User: The target is UPF0235 protein SAMN05216574_11066 from Actinomycetes.

Target sequence: MRVTIRVRPGAGRTVVGGEHDGALVVRVAARAVDGKATDAALAAVAQAFGVRRSSVVLVTGATSRTKVVDVDGATPERLRALSAGE

Starting nanobody, numbered sequentially: EVQLVESGGGLVQPGGSLRLSCAASGFSFSYYAMSWVRQAPGKGLEWIGRIWVGGSTAYNPSLKSLVTISRDNSKNTLYLQMNSLRAEDTATYYCARPALGANLDDDYDIDADYWGQGTTVTVSS

A model of the two together, with the target as the first chain:
């Protein structure tokens, strides 16, 4: 399933939940520095959907805070729950 | 609030079997990968295995022949079946929900957002 995410530097913790302009918000706890923020976001997405890290592949937005990822094993129901802030 | 409560520990003879349970509450259990971890007296934490959403599993290679992880999403319960127990399997056994920053494909990654209190298994004659 393709998921649009908005990656934001977090305040102390990695958190996945809520939406911004139709994108699932992914706050990363690490300093927003280069490729580490992207990898942290993909790992956080994997855990939020309960899937293997290898099931999350970046499709677009390598240098953008708004990214499209492919999440194998994600469901529309889970995405809706996460976007609502569960 | 997220809670993980292990049960089923106790005294068991060498060669015996035991099934541990972990009751989950305060989150949508069926949406999360879950792990079992143990700590023998005086030792560090040892990752046992993980179960993903959809039911696939991975195990510590040194324990793979002794353990089976399963889940029952209708009961919000994680299980650890242990067989052919030995004295060295004496430990406190914890269930855990892997941290959002954890690499779920990395064996031995024990980083977790939530831990249970643990249940103690003693293997002794």
């Amino acid at each position: 399933m393709r998921v649009t995410i908005r990656v934001r530097p977090g305040a102390g913790r990695t958190v996945v939940g809520g939406e911004h302009d139709g994108a699932l918000v992914v706050r990363v706890a690490a300093r927003a520095v280069d490729g580490k923020a992207t990898d942290a976001a993909l790992a956080a997405v994997a855990q939020a959907f309960g899937v293997r890290r290898s099931s999350v592949v970046l499709v677009t937005g390598a240098t953008s805070r708004t990214k499209v990822v492919d999440v194998d094993g994600a469901t529309p129901e889970r995405l809706r729950a996460l976007s609502a802030g569960e | 609030e997220v809670q993980l409560v292990e049960s089923g520990g106790g005294l068991v003879q060498p060669g015996g079997s035991l099934r541990l349970s972990c009751a989950a509450s305060g989150f949508s259990f069926s949406y999360y990968a879950m792990s079992w971890v143990r700590q023998a007296p005086g030792k560090g934490l040892e990752w046992i295995g993980r179960i993903w959403v959809g039911g696939s599993t991975a195990y510590n290679p040194s324990l793979k022949s002794l353990v089976t992880i399963s889940r029952d999403n209708s009961k919000n319960t994680l299980y650890l079946q242990m067989n052919s127990l030995r004295a060295e399997d004496t430990a406190t056994y914890y269930c855990a929900r892997p941290a959002l920053g954890a690499n779920l494909d990395d064996d031995y990654d024990i980083d977790a957002d939530y831990w249970g209190q643990g249940t103690t298994v003693t293997v002794s004659s």

All structures and binding effects here are computed predictions rather than measurements.

Can a variant with Y31->R in CDR1 and S56->G in CDR2 out-bind the starting nanobody?

Advisor: No, it is predicted to fall short. Neither nanobody can be placed reliably on the target, so contacts cannot explain why. The start remains the working design.

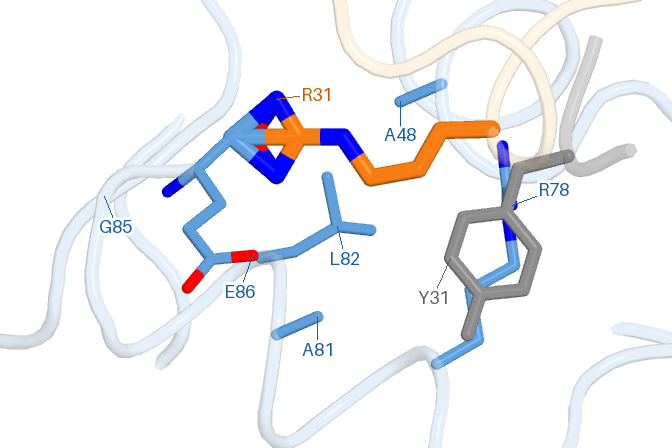
Y31->R is shown with target A48, R78 and L82, with the old side chain gray, the new one orange and target residues blue. Each close-up shows one of several predicted models, with close polar atoms joined by dashes; the text follows the consensus of the predictions, so the two can differ.

User: Does R97->Y with L100->D, both in CDR3, favour or disfavour binding?

Advisor: The pair disfavours predicted binding and is dropped. It makes the loop more negative, but the binding geometry is uncertain before and after.

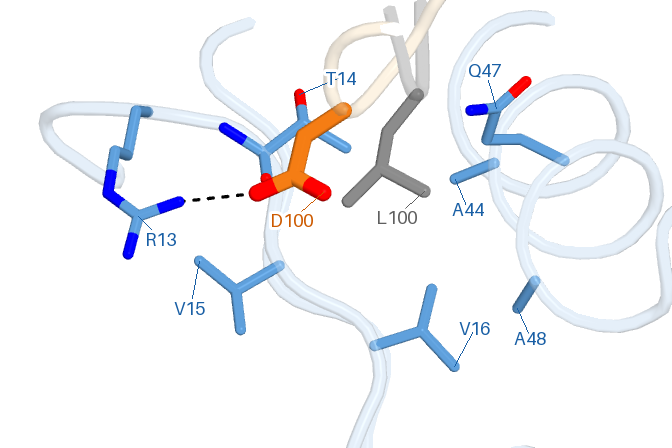
L100->D is shown with target T14, V15, A44 and Q47.

User: Which way does W52->E in CDR2 shift affinity?

Advisor: Downward; predicted affinity drops, so W52 stays. An acid replaces a large aromatic ring, with no dependable pose to show what either touches.

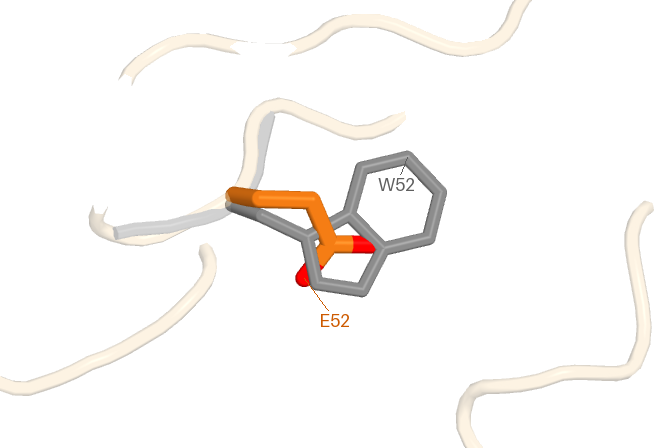
W52->E is shown with the old binder laid onto the new pose.

User: Should T57->N in CDR2 with L104->R in CDR3 count as a gain of binding?

Advisor: No, modelled binding is about neutral. The added amide and positive charge leave the pose unresolved, and the working design stands.

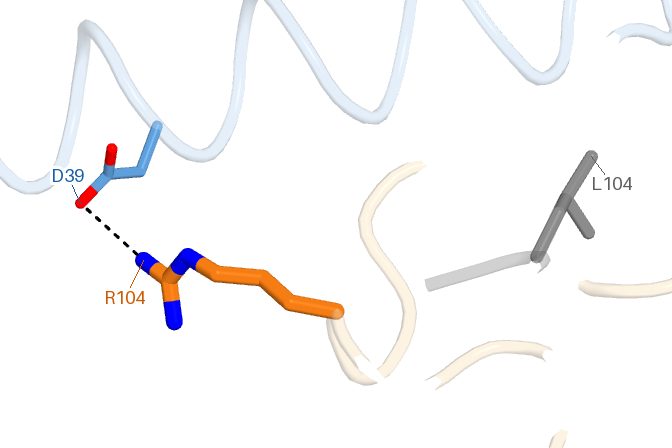
L104->R is shown with target D39, the old binder overlaid on the new pose.

User: Is binding lower or higher after V53->L and T57->A in CDR2?

Advisor: Lower, by prediction, so neither is kept. One side chain grows and the other loses its hydroxyl, but there is still no trustworthy interface to interpret.

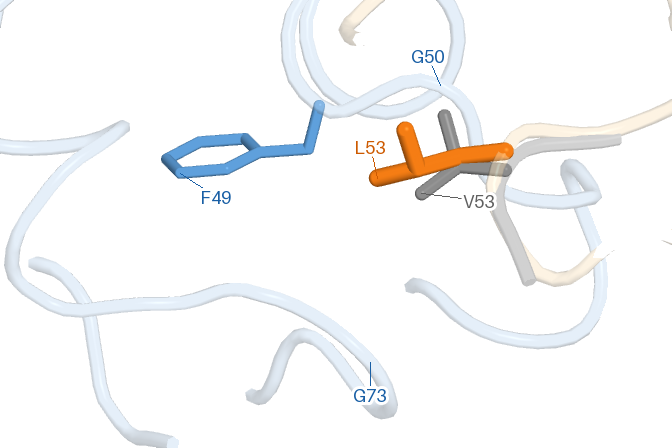
V53->L is shown with target F49, G50 and G73.

User: Can R97->Y alone out-bind the working design?

Advisor: No, it is expected to bind more weakly, so R97 stays. This step shows the edit is unfavourable even without L100->D, though the uncertain pose offers no reason.

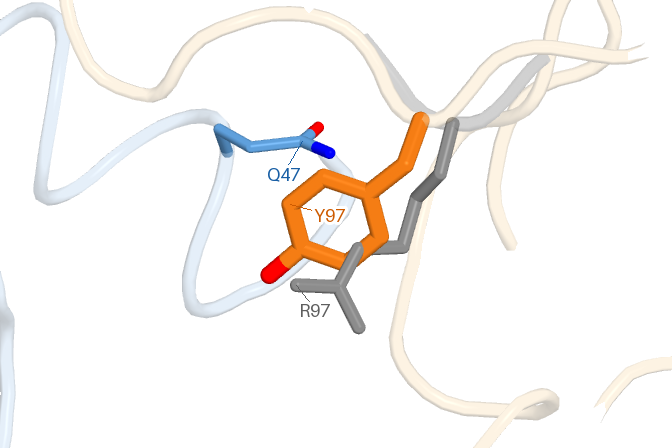
R97->Y is shown with target Q47.

User: Comment on whether W52->Y with L104->I favours or disfavours binding.

Advisor: It favours predicted binding, and both edits enter the working design. A credible pose now emerges: binder Y52 rests against target loop residues V51 and R52, while binder I104 meets A46 and Q47 on a target helix. The smaller ring may fit that loop better, but either edit could be responsible.

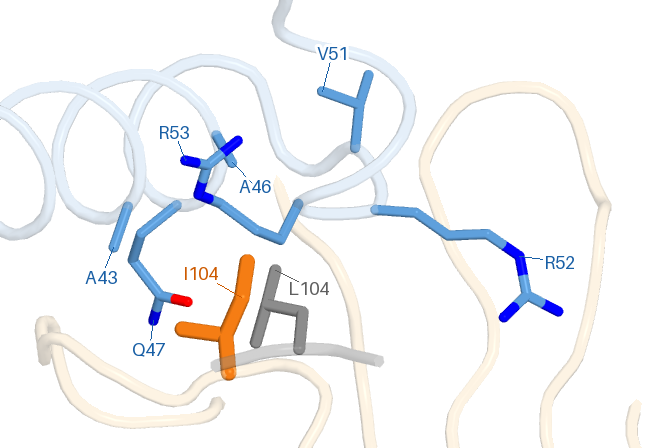
L104->I is shown with target A46, Q47 and V51.

User: Predict how Y31->Q with T57->Q shifts affinity.

Advisor: In neither direction; computed affinity is about unchanged, and neither edit is kept. Binder residue 31 lies against target R78 as tyrosine or glutamine. Binder residue 57 retains its backbone hydrogen bond to target R52, a contact that plausibly depends little on the side chain.

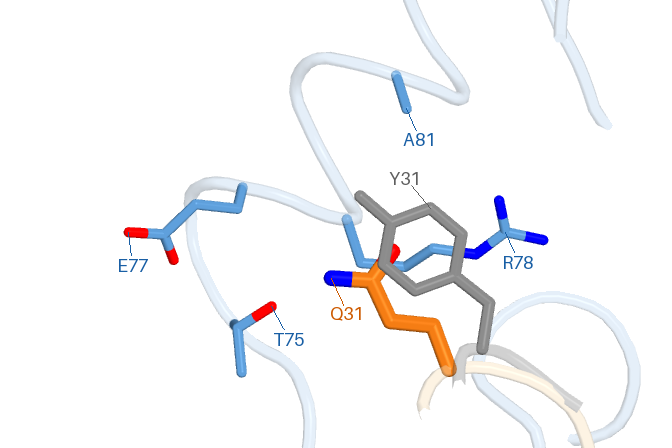
Y31->Q is shown with target E77, R78 and A81.

User: Is the reversion I104->L with D109->N, both in CDR3, a gain-of-binding variant?

Advisor: Yes, it gains predicted binding and becomes the working design. Binder L104 keeps target Q47 but gives up A46, and binder residue 109 has no stable contact in either form.

Elsewhere, binder Y32 gains a hydrogen bond to target R78, and binder L100 gains a backbone-to-backbone bond with target A44. Target Q47 now bonds to the backbone of binder A33 instead of A99. The loops may be settling into a better fit, though the two edits' roles cannot be separated.

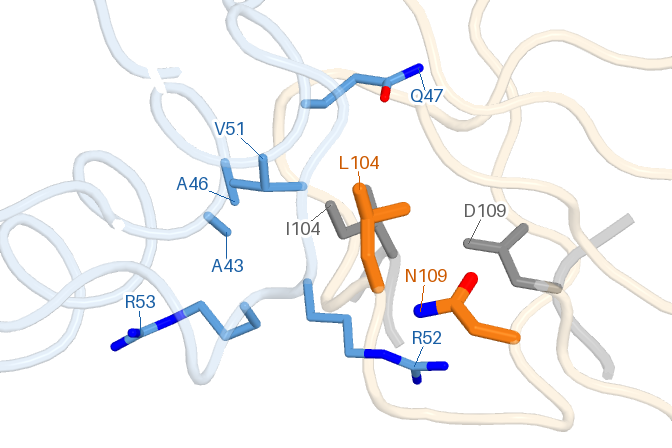
I104->L and D109->N are shown with target A46, Q47 and R53.

User: Is binding lower or higher after D113->S in CDR3?

Advisor: Lower in the prediction, so D113 stays. Neither side chain holds a target contact, yet the bond from binder A33 to target Q47 disappears. The aspartate may support the loop arrangement indirectly.

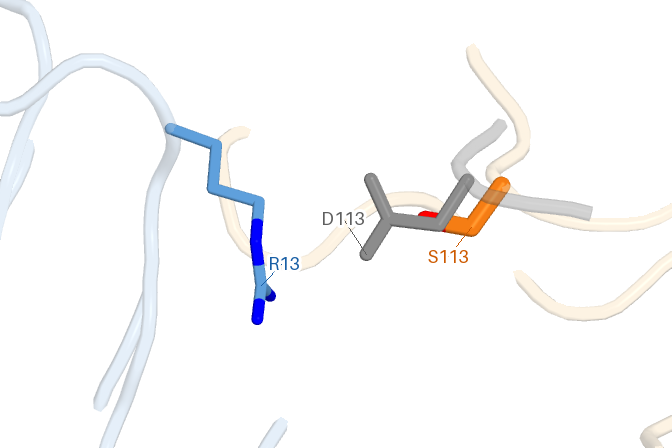
D113->S is shown with target R13.

User: Can F29->I in CDR1 out-bind the working design?

Advisor: Yes, it is predicted to, and I29 is carried forward. Neither residue touches the target consistently, so contacts do not explain the gain. A smaller hydrophobic side chain might help CDR1 settle.

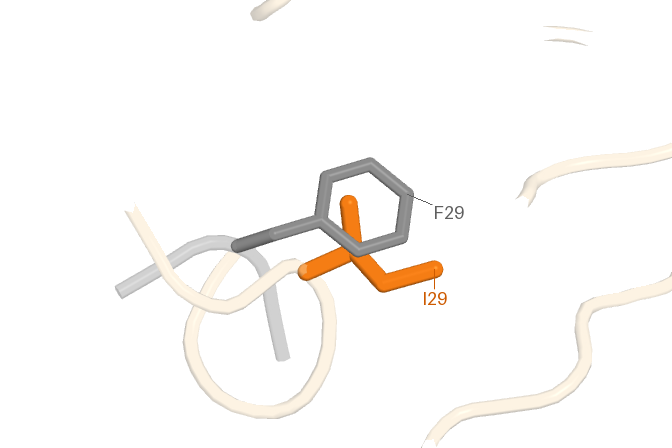
F29->I is shown in close-up.

User: Does A102->I with D105->Y, both in CDR3, favour or disfavour binding?

Advisor: It strongly disfavours modelled binding and is dropped. Binder D105 nestles against target R52, R53 and S54, hydrogen bonding to the backbone of the latter two and to the S54 side chain. Tyrosine only leans on R53, suggesting that a compact acid suits this basic patch better.

Binder residue 102 trades a faint touch on target A43 for a backbone bond to Q47. The pose shifts, and target Q47 also gains binder A99 while losing Y32, A33 and P98.

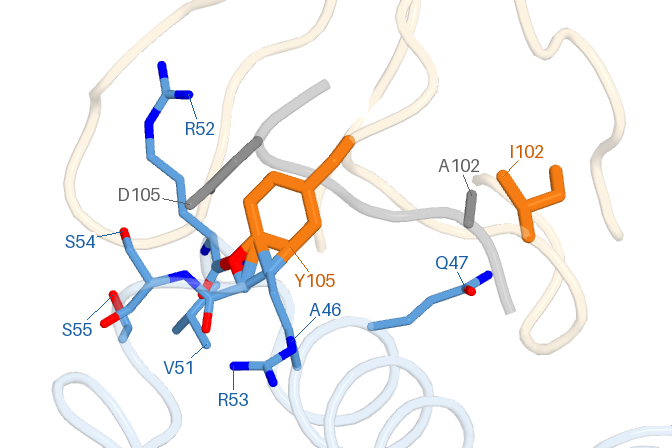
D105->Y and A102->I are shown with target Q47, R52, R53 and S54.

User: In which direction does T57->S with D105->G move affinity?

Advisor: Sharply downward in the prediction, so neither is kept. Binder S57 forms a backbone bond to target R52, which threonine only grazes. However, binder G105 loses the aspartate's hydrogen bonds and scarcely reaches target R53, probably the larger cost. Binder Y32 and A33 also lose target Q47, and binder N103 loses target R53.

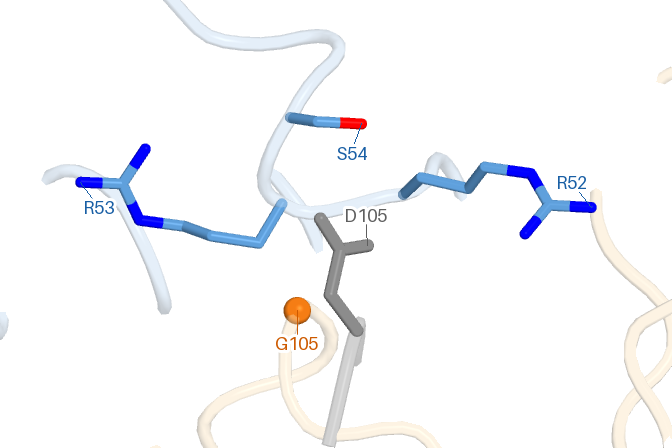
D105->G is shown with target R52, R53 and S54.

User: Should L100->I with N103->S, both in CDR3, be considered a gain of binding?

Advisor: No, it loses much predicted binding, and the working design stands. Binder L100 fits against target T14, Q47 and A48 and bonds to the A44 backbone, whereas isoleucine keeps only Q47. Branching nearer the backbone may spoil that fit, although the shorter binder S103 also loses target R53. Binder Y32 and A33 let go of target Q47, and a new hydrogen bond from binder Y52 to target R52 does not compensate.

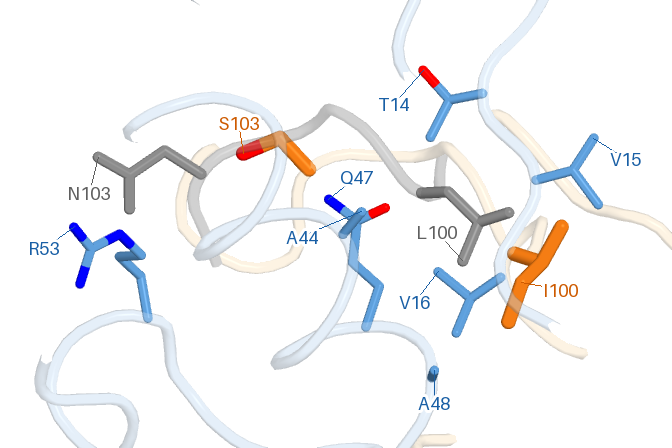
L100->I and N103->S are shown with target T14, A44, Q47 and R53.

User: Is binding lower or higher after Y52->D and L100->T?

Advisor: Far lower, as computed, and both are discarded. The nanobody no longer has a reliable pose. Removing both the ring beside target V51 and R52 and the leucine against the target helix probably costs too much nonpolar packing.

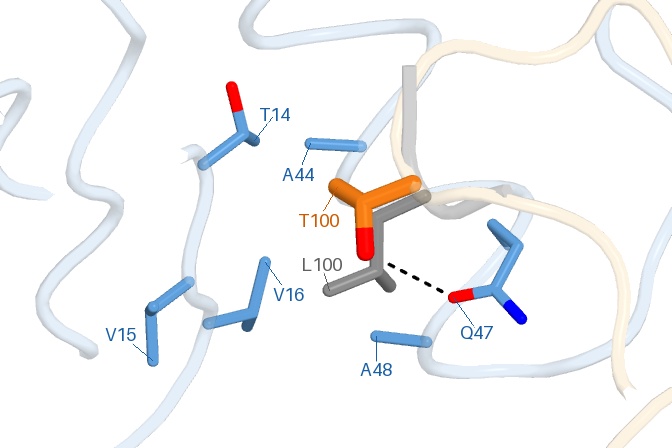
L100->T is shown with target T14, A44, Q47 and A48.

User: Can T57->D with Y108->G in CDR3 out-bind the working design?

Advisor: Yes, predicted binding improves, and both edits are adopted. Contacts offer little explanation: binder residue 57 still only brushes target R52, and binder residue 108 has no lasting contact either way. The acid may complement nearby target arginines, or glycine may relax CDR3.

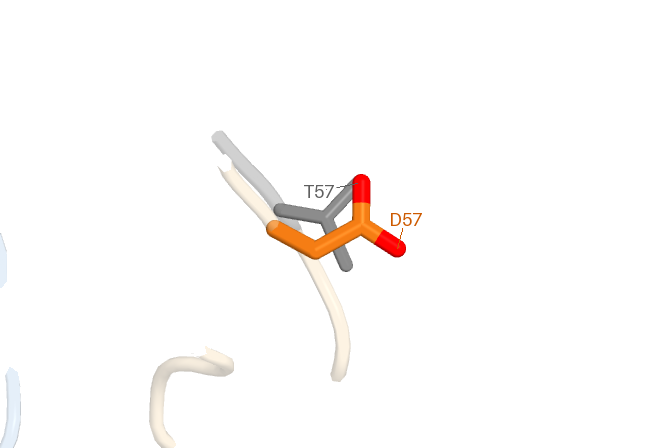
T57->D is shown in close-up.

User: Comment on whether A102->I with D105->E favours or disfavours binding.

Advisor: It heavily disfavours predicted binding, so neither is kept. Binder residue 102 still skims target A43. Binder E105 retains target R52 and the S54 side-chain bond, but loses R53 and both bonds to the target backbone. Binder Y32 and A33 lose target Q47, and binder L100 no longer packs against target A44.

Glutamate preserves the charge, so length seems to matter too. Still, no step changes position 105 alone, and A102->I may share the blame.

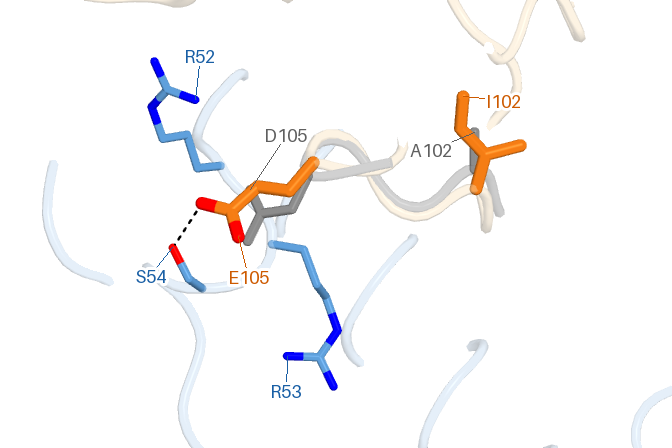
D105->E and A102->I are shown with target R52, R53 and S54.

User: Which design is best overall, and what does this target want from a binder?

Advisor: The best carries F29->I, W52->Y, T57->D, Y108->G and D109->N. It has a confidently modelled interface and is predicted to bind far better than the start.

Final sequence: EVQLVESGGGLVQPGGSLRLSCAASGFSISYYAMSWVRQAPGKGLEWIGRIYVGGSDAYNPSLKSLVTISRDNSKNTLYLQMNSLRAEDTATYYCARPALGANLDDDGNIDADYWGQGTTVTVSS

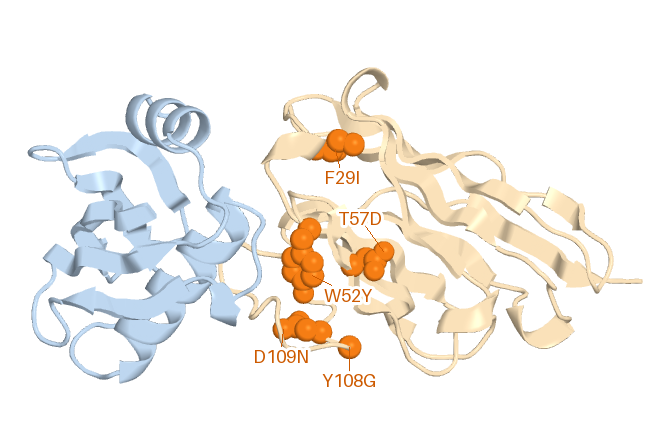
The final complex shows the target in pale blue and the binder in pale orange, with side chains that differ from the start as orange spheres.

The predictions favour a short acid at binder position 105, bonding to target R53 and S54, and leucine at binder position 100, lying among target T14, V15, A44, Q47 and A48. They also favour tyrosine at binder position 52, packing against target V51 and R52 and hydrogen bonding to the latter.

Target Q47 is a hub, held by the backbones of binder A33 and P98 and flanked by binder Y32, L100 and L104. Around it, binder Y31 and Y32 engage target R78, binder V53 pairs backbones with target G50, and binder N103 meets target R53. Binder position 31 appears to accept glutamine too.

The predictions argue against an acid at binder position 52, swapping D105 for a longer, bulkier or absent side chain, and putting polar or beta-branched residues at 100, though most of that evidence comes from paired edits. Keep binder R97 and D113 as well, since residues without steady target contacts can still shift predicted binding.